Researcher: The target is a bacterial alpha/beta hydrolase: MKPINLVCFSHGKESGPWGTKIKHLASIAKRLGFNVMSPDYSSEMNPNERVKMLLAKKPQAINKLVLVGSSMGGYVSLVSSKELNPDGLFVLAPAVFLEGFEIQNPKPTAKIIEIVQGWNDVVVPTENVISYANENKITLHLVDSDHRLTSELKNIGDIFEVFLKNVLKIS

The starting nanobody, numbered sequentially along its chain, is: QVQLVESGGGLVQAGGSLRLSCAASGITFSLATFAWYRQDPGKQRALVARILSDGYTYYDDSVKGRFTISRDNAKNTVHLQMNSLKPEDTAVYYCNAGGAAGLSEYWGQGTQVTVSS

Modeller: Every structure and outcome here is a computed prediction, with no binding measurements behind it.

Researcher: The first round is Gly98Gln in CDR3, where the glycine only grazes the target's Lys13. What happens?

Modeller: It is predicted to boost binding and becomes the incumbent, the design to beat. Gln98 hydrogen-bonds to Lys13 and lies against the target's Lys13 and Met45, which the binder's Thr33 now also reaches. The side chain probably fills space that glycine leaves empty.

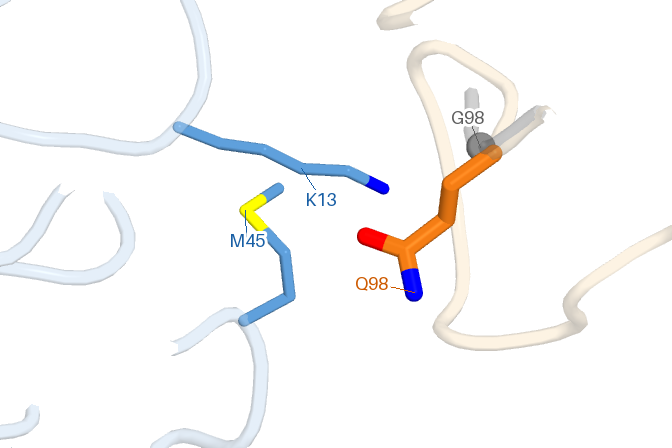
Gly98Gln beside the target's Lys13 and Met45, with the old side chain gray, the new one orange and target residues blue. Throughout, dashed lines are the polar contacts of just the one model drawn; only those that persist from model to model count as bonds in the text.

Researcher: Next is Arg50Lys/Leu52Val/Asp54Leu in CDR2. Arg50 hydrogen-bonds to the target backbone at Ser42 and Ser43 and touches Met45. Leu52 and Asp54 rest on the target's Glu14 and Ser15.

Modeller: This underperforms badly in silico, with no reliable binding arrangement. Lysine offers fewer hydrogen-bond donors than arginine and valine reaches less far than leucine, but any of the replacements could be responsible.

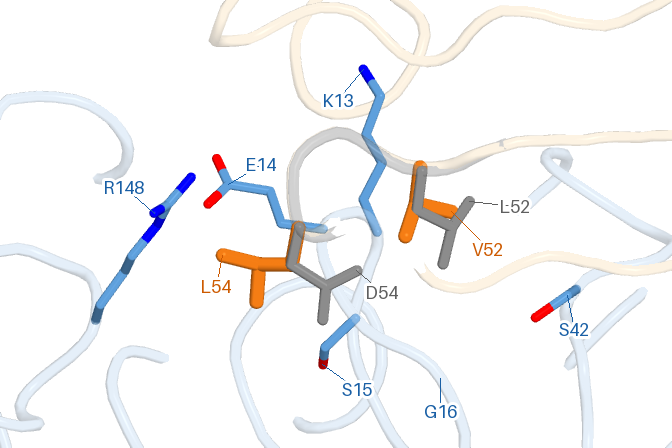
Asp54Leu and Leu52Val overlaid on the earlier pose, near the target's Glu14, Ser15 and Gly16.

Researcher: What about Tyr56Trp/Gly102Phe? In CDR2, Tyr56 covers the target's Gly16, Pro17, Asp40 and Ser42, hydrogen-bonding to Asp40. In CDR3, Gly102 makes a backbone hydrogen bond to the target's Lys13.

Modeller: The pair outperforms the incumbent in silico and is carried forward. Trp56 keeps the Asp40 bond, while Phe102 nestles among the target's Lys13, Met72, Leu98, Phe101 and Val123. The binder's Ala101 gains a backbone bond to Lys13 as Gln98 and position 102 lose theirs. Burying a ring in that largely hydrophobic patch plausibly helps, though tryptophan may share the credit.

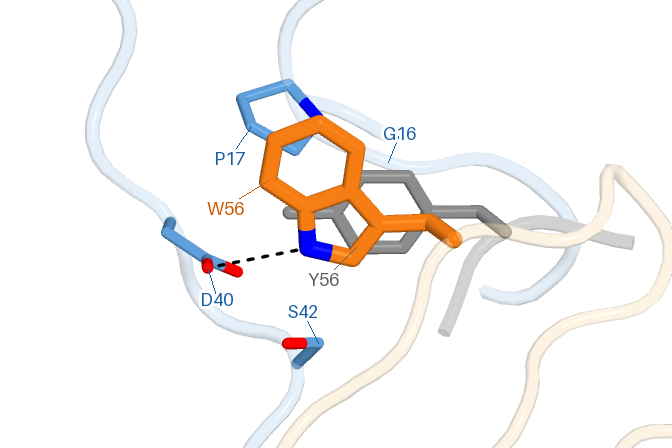
Tyr56Trp with the target's Gly16, Pro17, Asp40 and Ser42.

Researcher: In CDR1, Leu31 brushes the target's Glu14 and Arg148, and Thr33 its Lys13 and Met45. How does Leu31Ile/Thr33Lys fare?

Modeller: It is predicted to diminish binding sharply, and no convincing complex forms. A long, positive side chain near the target's Lys13 could crowd and repel it, although isoleucine's branching may also matter.

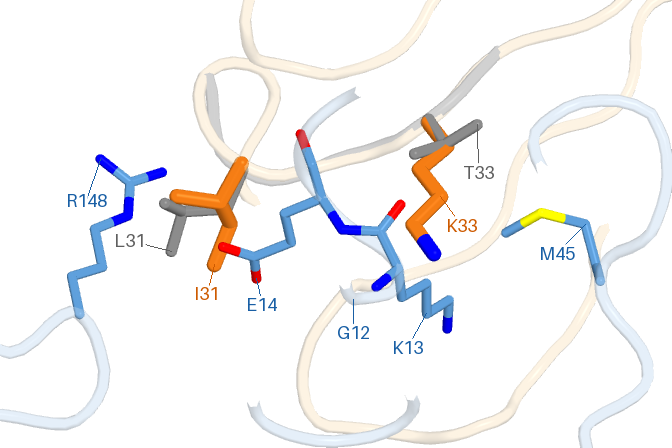
Thr33Lys and Leu31Ile overlaid on the earlier pose, near the target's Lys13, Glu14, Met45 and Arg148.

Researcher: And Tyr58Leu alone? That CDR2 tyrosine leans on the target's Ser43.

Modeller: In silico it underperforms by a wide margin. Leucine still touches Ser43, but the binder's Arg50 loses its bond to that residue's backbone. A flat ring may support this edge better, though the contact changes look small for such a drop.

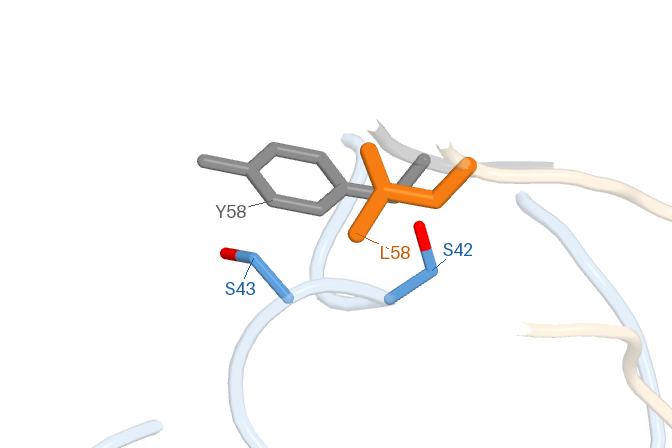
Tyr58Leu beside the target's Ser42 and Ser43.

Researcher: Arg50Gln/Phe102Gly changes the arginine holding the target's Ser42 and Ser43, and the ring in its Met72 patch.

Modeller: The prediction is greatly diminished binding, without a dependable pose. Glycine at 102 is tolerated in the starting design, so suspicion falls on the shorter, uncharged Gln50, or on both losses together.

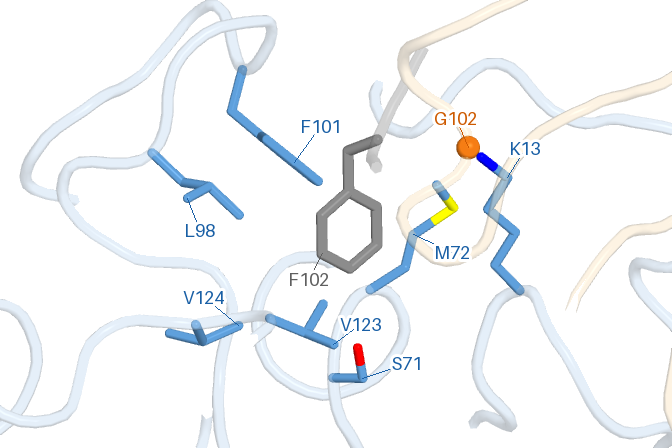
Phe102Gly overlaid on the earlier pose, among the target's Met72, Leu98, Phe101 and Val123.

Researcher: Then comes Ala32Gly/Asp54Asn/Gln98Glu. Ala32 in CDR1 has no lasting contact, Asp54 bonds to the target backbone at Glu14 and Gly16, and Gln98 lies on its Lys13 and Met45.

Modeller: It heavily underperforms the incumbent in silico, and its placement is uncertain. Glycine may loosen CDR1, and the other replacements shift charge at the interface, but the cause cannot be singled out.

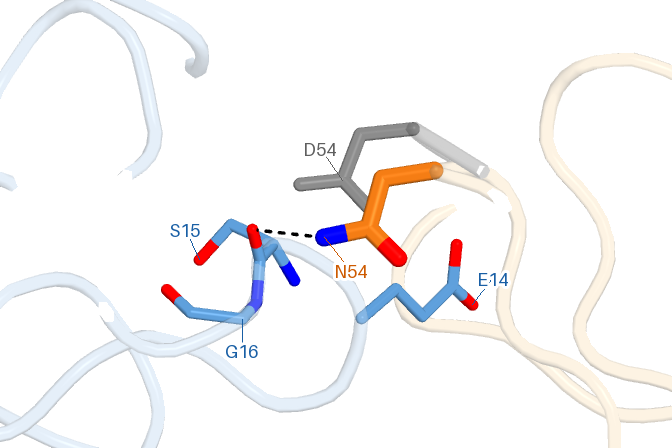
Asp54Asn near the target's Glu14, Ser15 and Gly16.

Researcher: What of Arg50Lys/Gly99Pro? Arg50 holds the target's Ser42 and Ser43, and the backbone of Gly99 in CDR3 hydrogen-bonds to its Lys13.

Modeller: Binding is predicted to diminish steeply, with no trustworthy pose. Proline restricts the backbone and lacks an amide hydrogen, so it could disrupt the approach to Lys13. Losing arginine is an equally plausible cause.

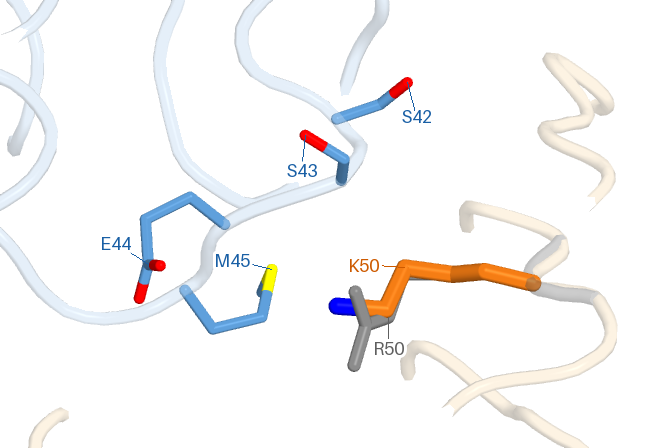
Arg50Lys overlaid on the earlier pose, beside the target's Ser42 through Met45.

Researcher: Arg50Asn/Leu52Gly/Phe102Asp alters the residues against the target's Ser42 and Ser43, its Glu14 and Ser15, and its Met72 patch, respectively.

Modeller: That combination severely underperforms in silico and finds no credible fit. It strips bulk from CDR2 and puts a charge where the hydrophobic ring sat, and either could be costly.

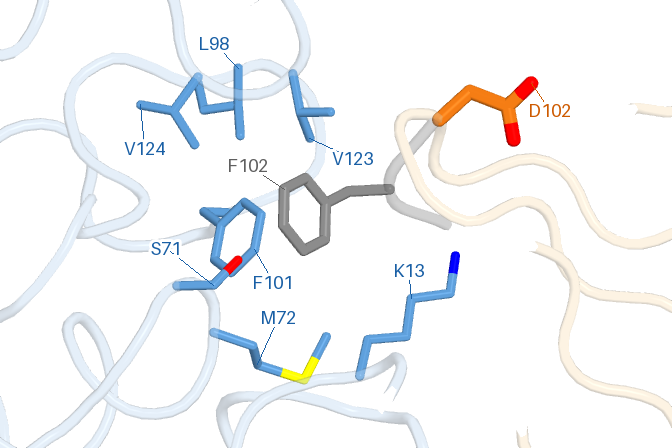
Phe102Asp overlaid on the earlier pose, among the target's Met72, Leu98, Phe101 and Val123.

Researcher: How about Tyr58Phe/Gln98Asn? Tyr58 touches the target's Ser43, and Gln98 its Lys13 and Met45.

Modeller: Predicted binding is essentially unchanged, so the incumbent stays. Phe58 keeps the Ser43 contact, and the shorter Asn98 retains Met45 but not Lys13. Set beside the leucine result, this suggests that position 58 needs its ring more than its hydroxyl.

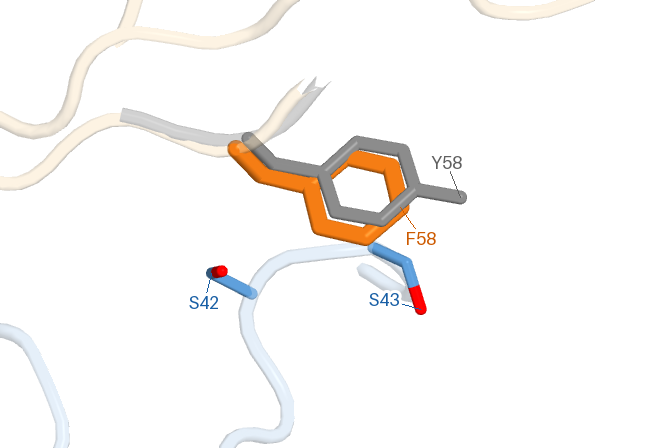
Tyr58Phe beside the target's Ser42 and Ser43.

Researcher: Now take Leu31Val/Arg50Lys/Leu103Ile. Leu31 skims the target's Glu14 and Arg148, Arg50 holds its Ser42 and Ser43, and Leu103 in CDR3 rests on its Gly100.

Modeller: These are predicted to diminish binding drastically, leaving no well-defined complex. The replacements look conservative, but lysine cannot reproduce arginine's flat array of donors. Arg50 is a recurring suspect, though never changed alone.

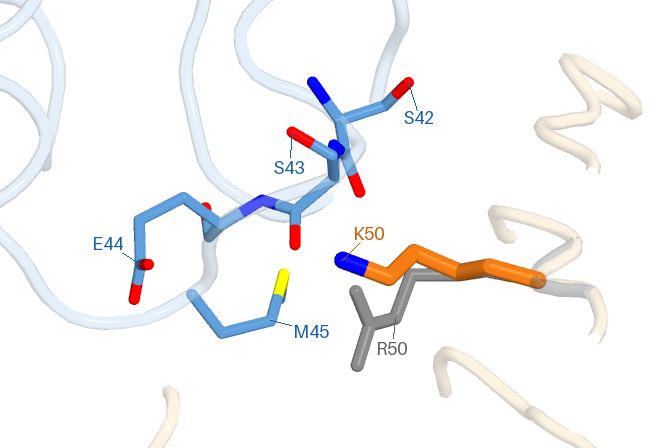
Arg50Lys overlaid on the earlier pose, with the target's Ser42, Ser43 and Met45.

Researcher: What does Gly99Val do by itself, given that glycine's backbone bond to the target's Lys13?

Modeller: It underperforms substantially in silico. Val99 hardly reaches Lys13, the binder's Ala101 loses its bond there, and Phe102 comes away from the target's Lys13 and Met72. The loop probably needs glycine's small size or backbone freedom, which would also fit the proline variant.

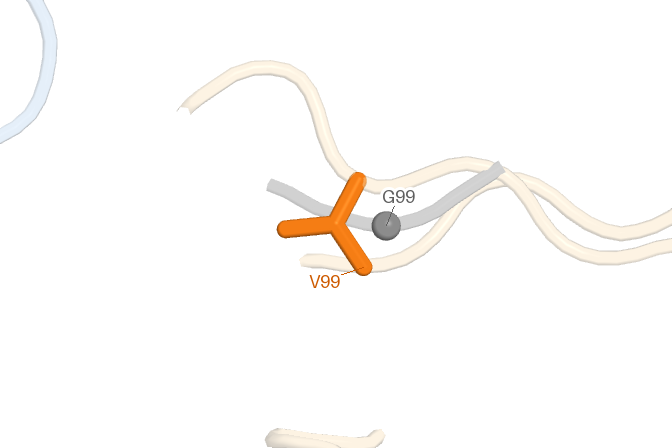
Gly99Val, with no target residue close enough to be drawn.

Researcher: Consider Arg50Lys/Leu52Phe/Phe102Val. Arg50 bonds to the target's Ser42 and Ser43, Leu52 touches its Glu14, Ser15 and Ser42, and Phe102 occupies the Met72 patch.

Modeller: Predicted binding diminishes a great deal, and the nanobody has no assured position. Valine would fill less of the patch, and arginine is missing again, so this says little about Phe52 itself.

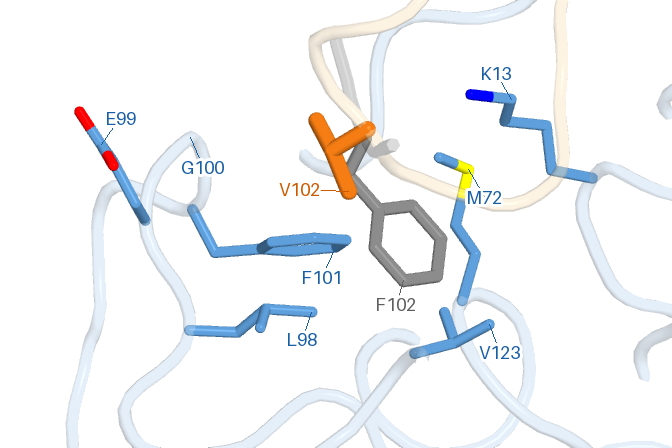
Phe102Val near the target's Lys13, Met72, Phe101 and Val123.

Researcher: And Leu52Asn/Ala100Glu? Leu52 lies on the target's Glu14, Ser15 and Ser42, while Ala100 in CDR3 lightly meets its Lys13, Glu14 and Val123.

Modeller: The pair strongly underperforms in silico. Asn52 bonds to the target's Ser15 backbone but leaves Ser42. Glu100 forms a salt bridge with the target's Arg148, yet sits close to the negative Glu14. Repulsion and lost packing may outweigh the new bonds.

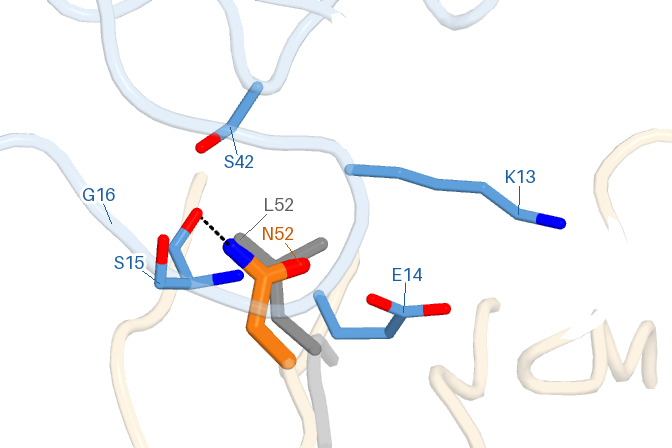
Leu52Asn with the target's Glu14, Ser15 and Ser42.

Researcher: Another round is Ser30Gln/Ser53Arg/Gln98Met. Ser30 in CDR1 just reaches the target's Arg148, Ser53 in CDR2 bonds to its Glu14 backbone, and Gln98 touches its Lys13 and Met45.

Modeller: It runs level with the incumbent in silico and is not kept. Gln30 makes no persistent contact, and Met98 keeps Met45. Arg53 forms a salt bridge with the target's Glu14 but approaches the positive Arg148, so attraction and repulsion may cancel.

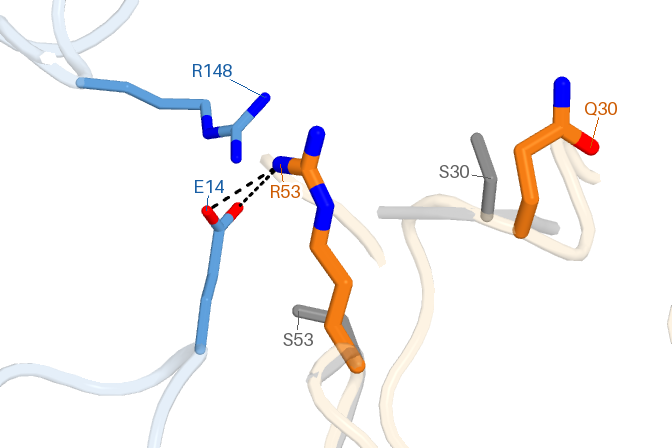
Ser53Arg and Ser30Gln near the target's Glu14 and Arg148.

Researcher: What if Ser53Ile comes alone? Serine bonds to the target's Glu14 backbone through both its side chain and its main chain.

Modeller: Predicted binding holds about steady, and serine stays. Isoleucine trades the side-chain bond for packing against Glu14. The main-chain bond survives, as it does with arginine, which may explain this position's tolerance.

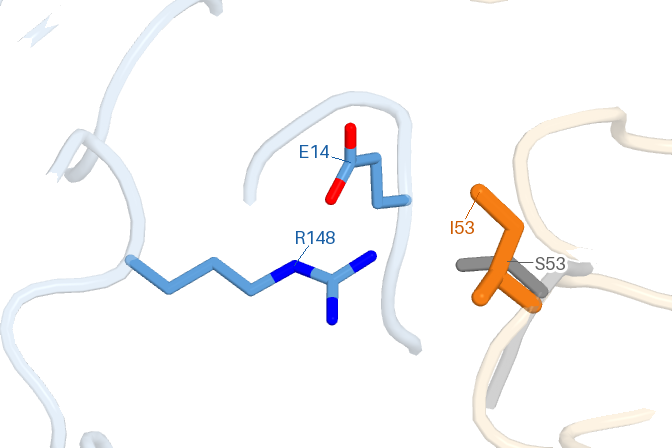
Ser53Ile beside the target's Glu14 and Arg148.

Researcher: How does Leu31Asp/Leu52Phe/Ala100Pro compare? Leu31 is in faint contact with the target's Glu14 and Arg148, Leu52 covers its Glu14, Ser15 and Ser42, and Ala100 grazes its Lys13, Glu14 and Val123.

Modeller: This is predicted to boost binding, making it the new incumbent. Asp31 forms a salt bridge with the target's Arg148, Phe52 extends its coverage to Lys13, and Pro100 settles against Glu14. The binder's Trp56 adds contact with Trp18 and a bond to Ser42, while Arg50 loses its Ser43 bond. Charge pairing, broader packing and a stiffer CDR3 could each contribute.

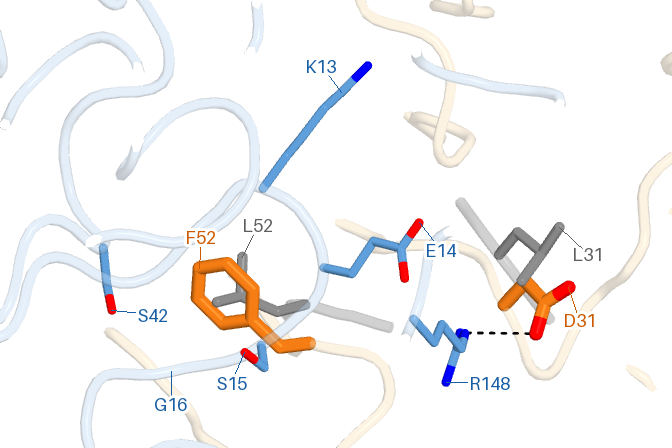
Leu52Phe and Leu31Asp with the target's Lys13, Glu14, Ser15, Ser42 and Arg148.

Researcher: And Thr28Ile/Tyr58Trp? Thr28 in CDR1 has no regular target contact, and Tyr58 now spans the target's Ser42 and Ser43.

Modeller: Binding is predicted to stay much the same, so neither is adopted. Ile28 stays clear of the target and Trp58 covers the same serines, consistent with any of these aromatic rings serving there.

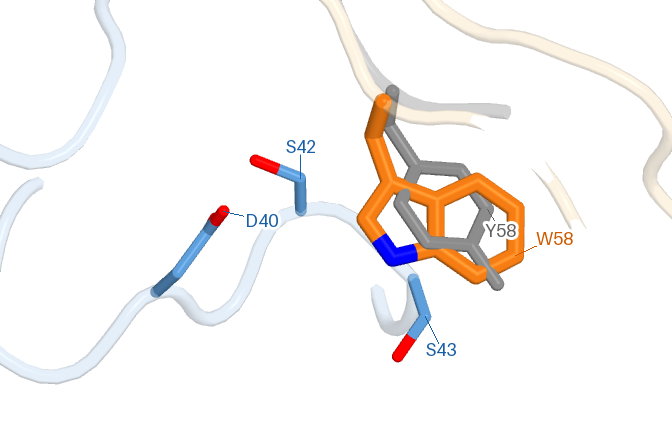
Tyr58Trp with the target's Asp40, Ser42 and Ser43.

Researcher: Which design is best overall?

Modeller: The one carrying Leu31Asp/Leu52Phe/Tyr56Trp/Gly98Gln/Ala100Pro/Gly102Phe. It far outperforms the start in silico, with a confidently modelled interface: QVQLVESGGGLVQAGGSLRLSCAASGITFSDATFAWYRQDPGKQRALVARIFSDGWTYYDDSVKGRFTISRDNAKNTVHLQMNSLKPEDTAVYYCNAQGPAFLSEYWGQGTQVTVSS

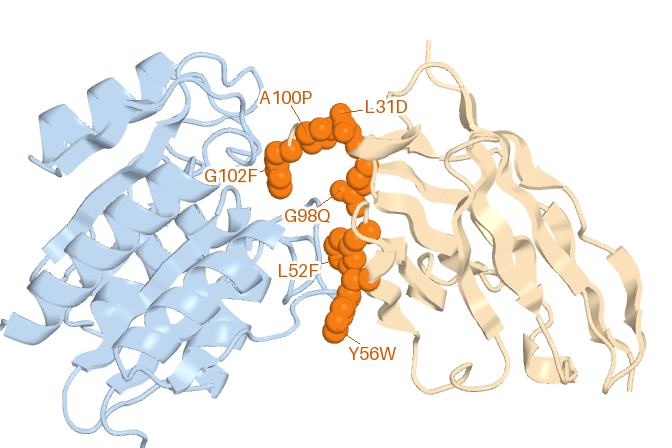
The whole final complex, with the target pale blue, the binder pale orange and side chains that differ from the start as orange spheres.

Researcher: So what does this target want from a binder?

Modeller: The predictions favor a CDR3 whose backbone hydrogen-bonds to the target's Lys13, with glycine at binder position 99 and a side chain at 98 that reaches the target's Met45. They also favor aromatic rings: Phe102 against the target's Met72 and Phe101, Phe52 over its Lys13 to Ser15, Trp56 across its Gly16 to Trp18 and Asp40, and a ring at 58 on its Ser42 and Ser43. The best design also pairs Asp31 with the target's Arg148, sets Pro100 against Glu14 and keeps Arg50 bonded to the Ser42 backbone. Apart from positions 58, 98 and 99, these preferences rest on combined replacements. Position 53 is permissive.

The predictions argue against valine at 99 and leucine at 58. More tentatively, avoid replacing Arg50, shrinking 52 or 102, putting proline at 99, or adding a charge that meets both of the target's oppositely charged neighbours, Glu14 and Arg148.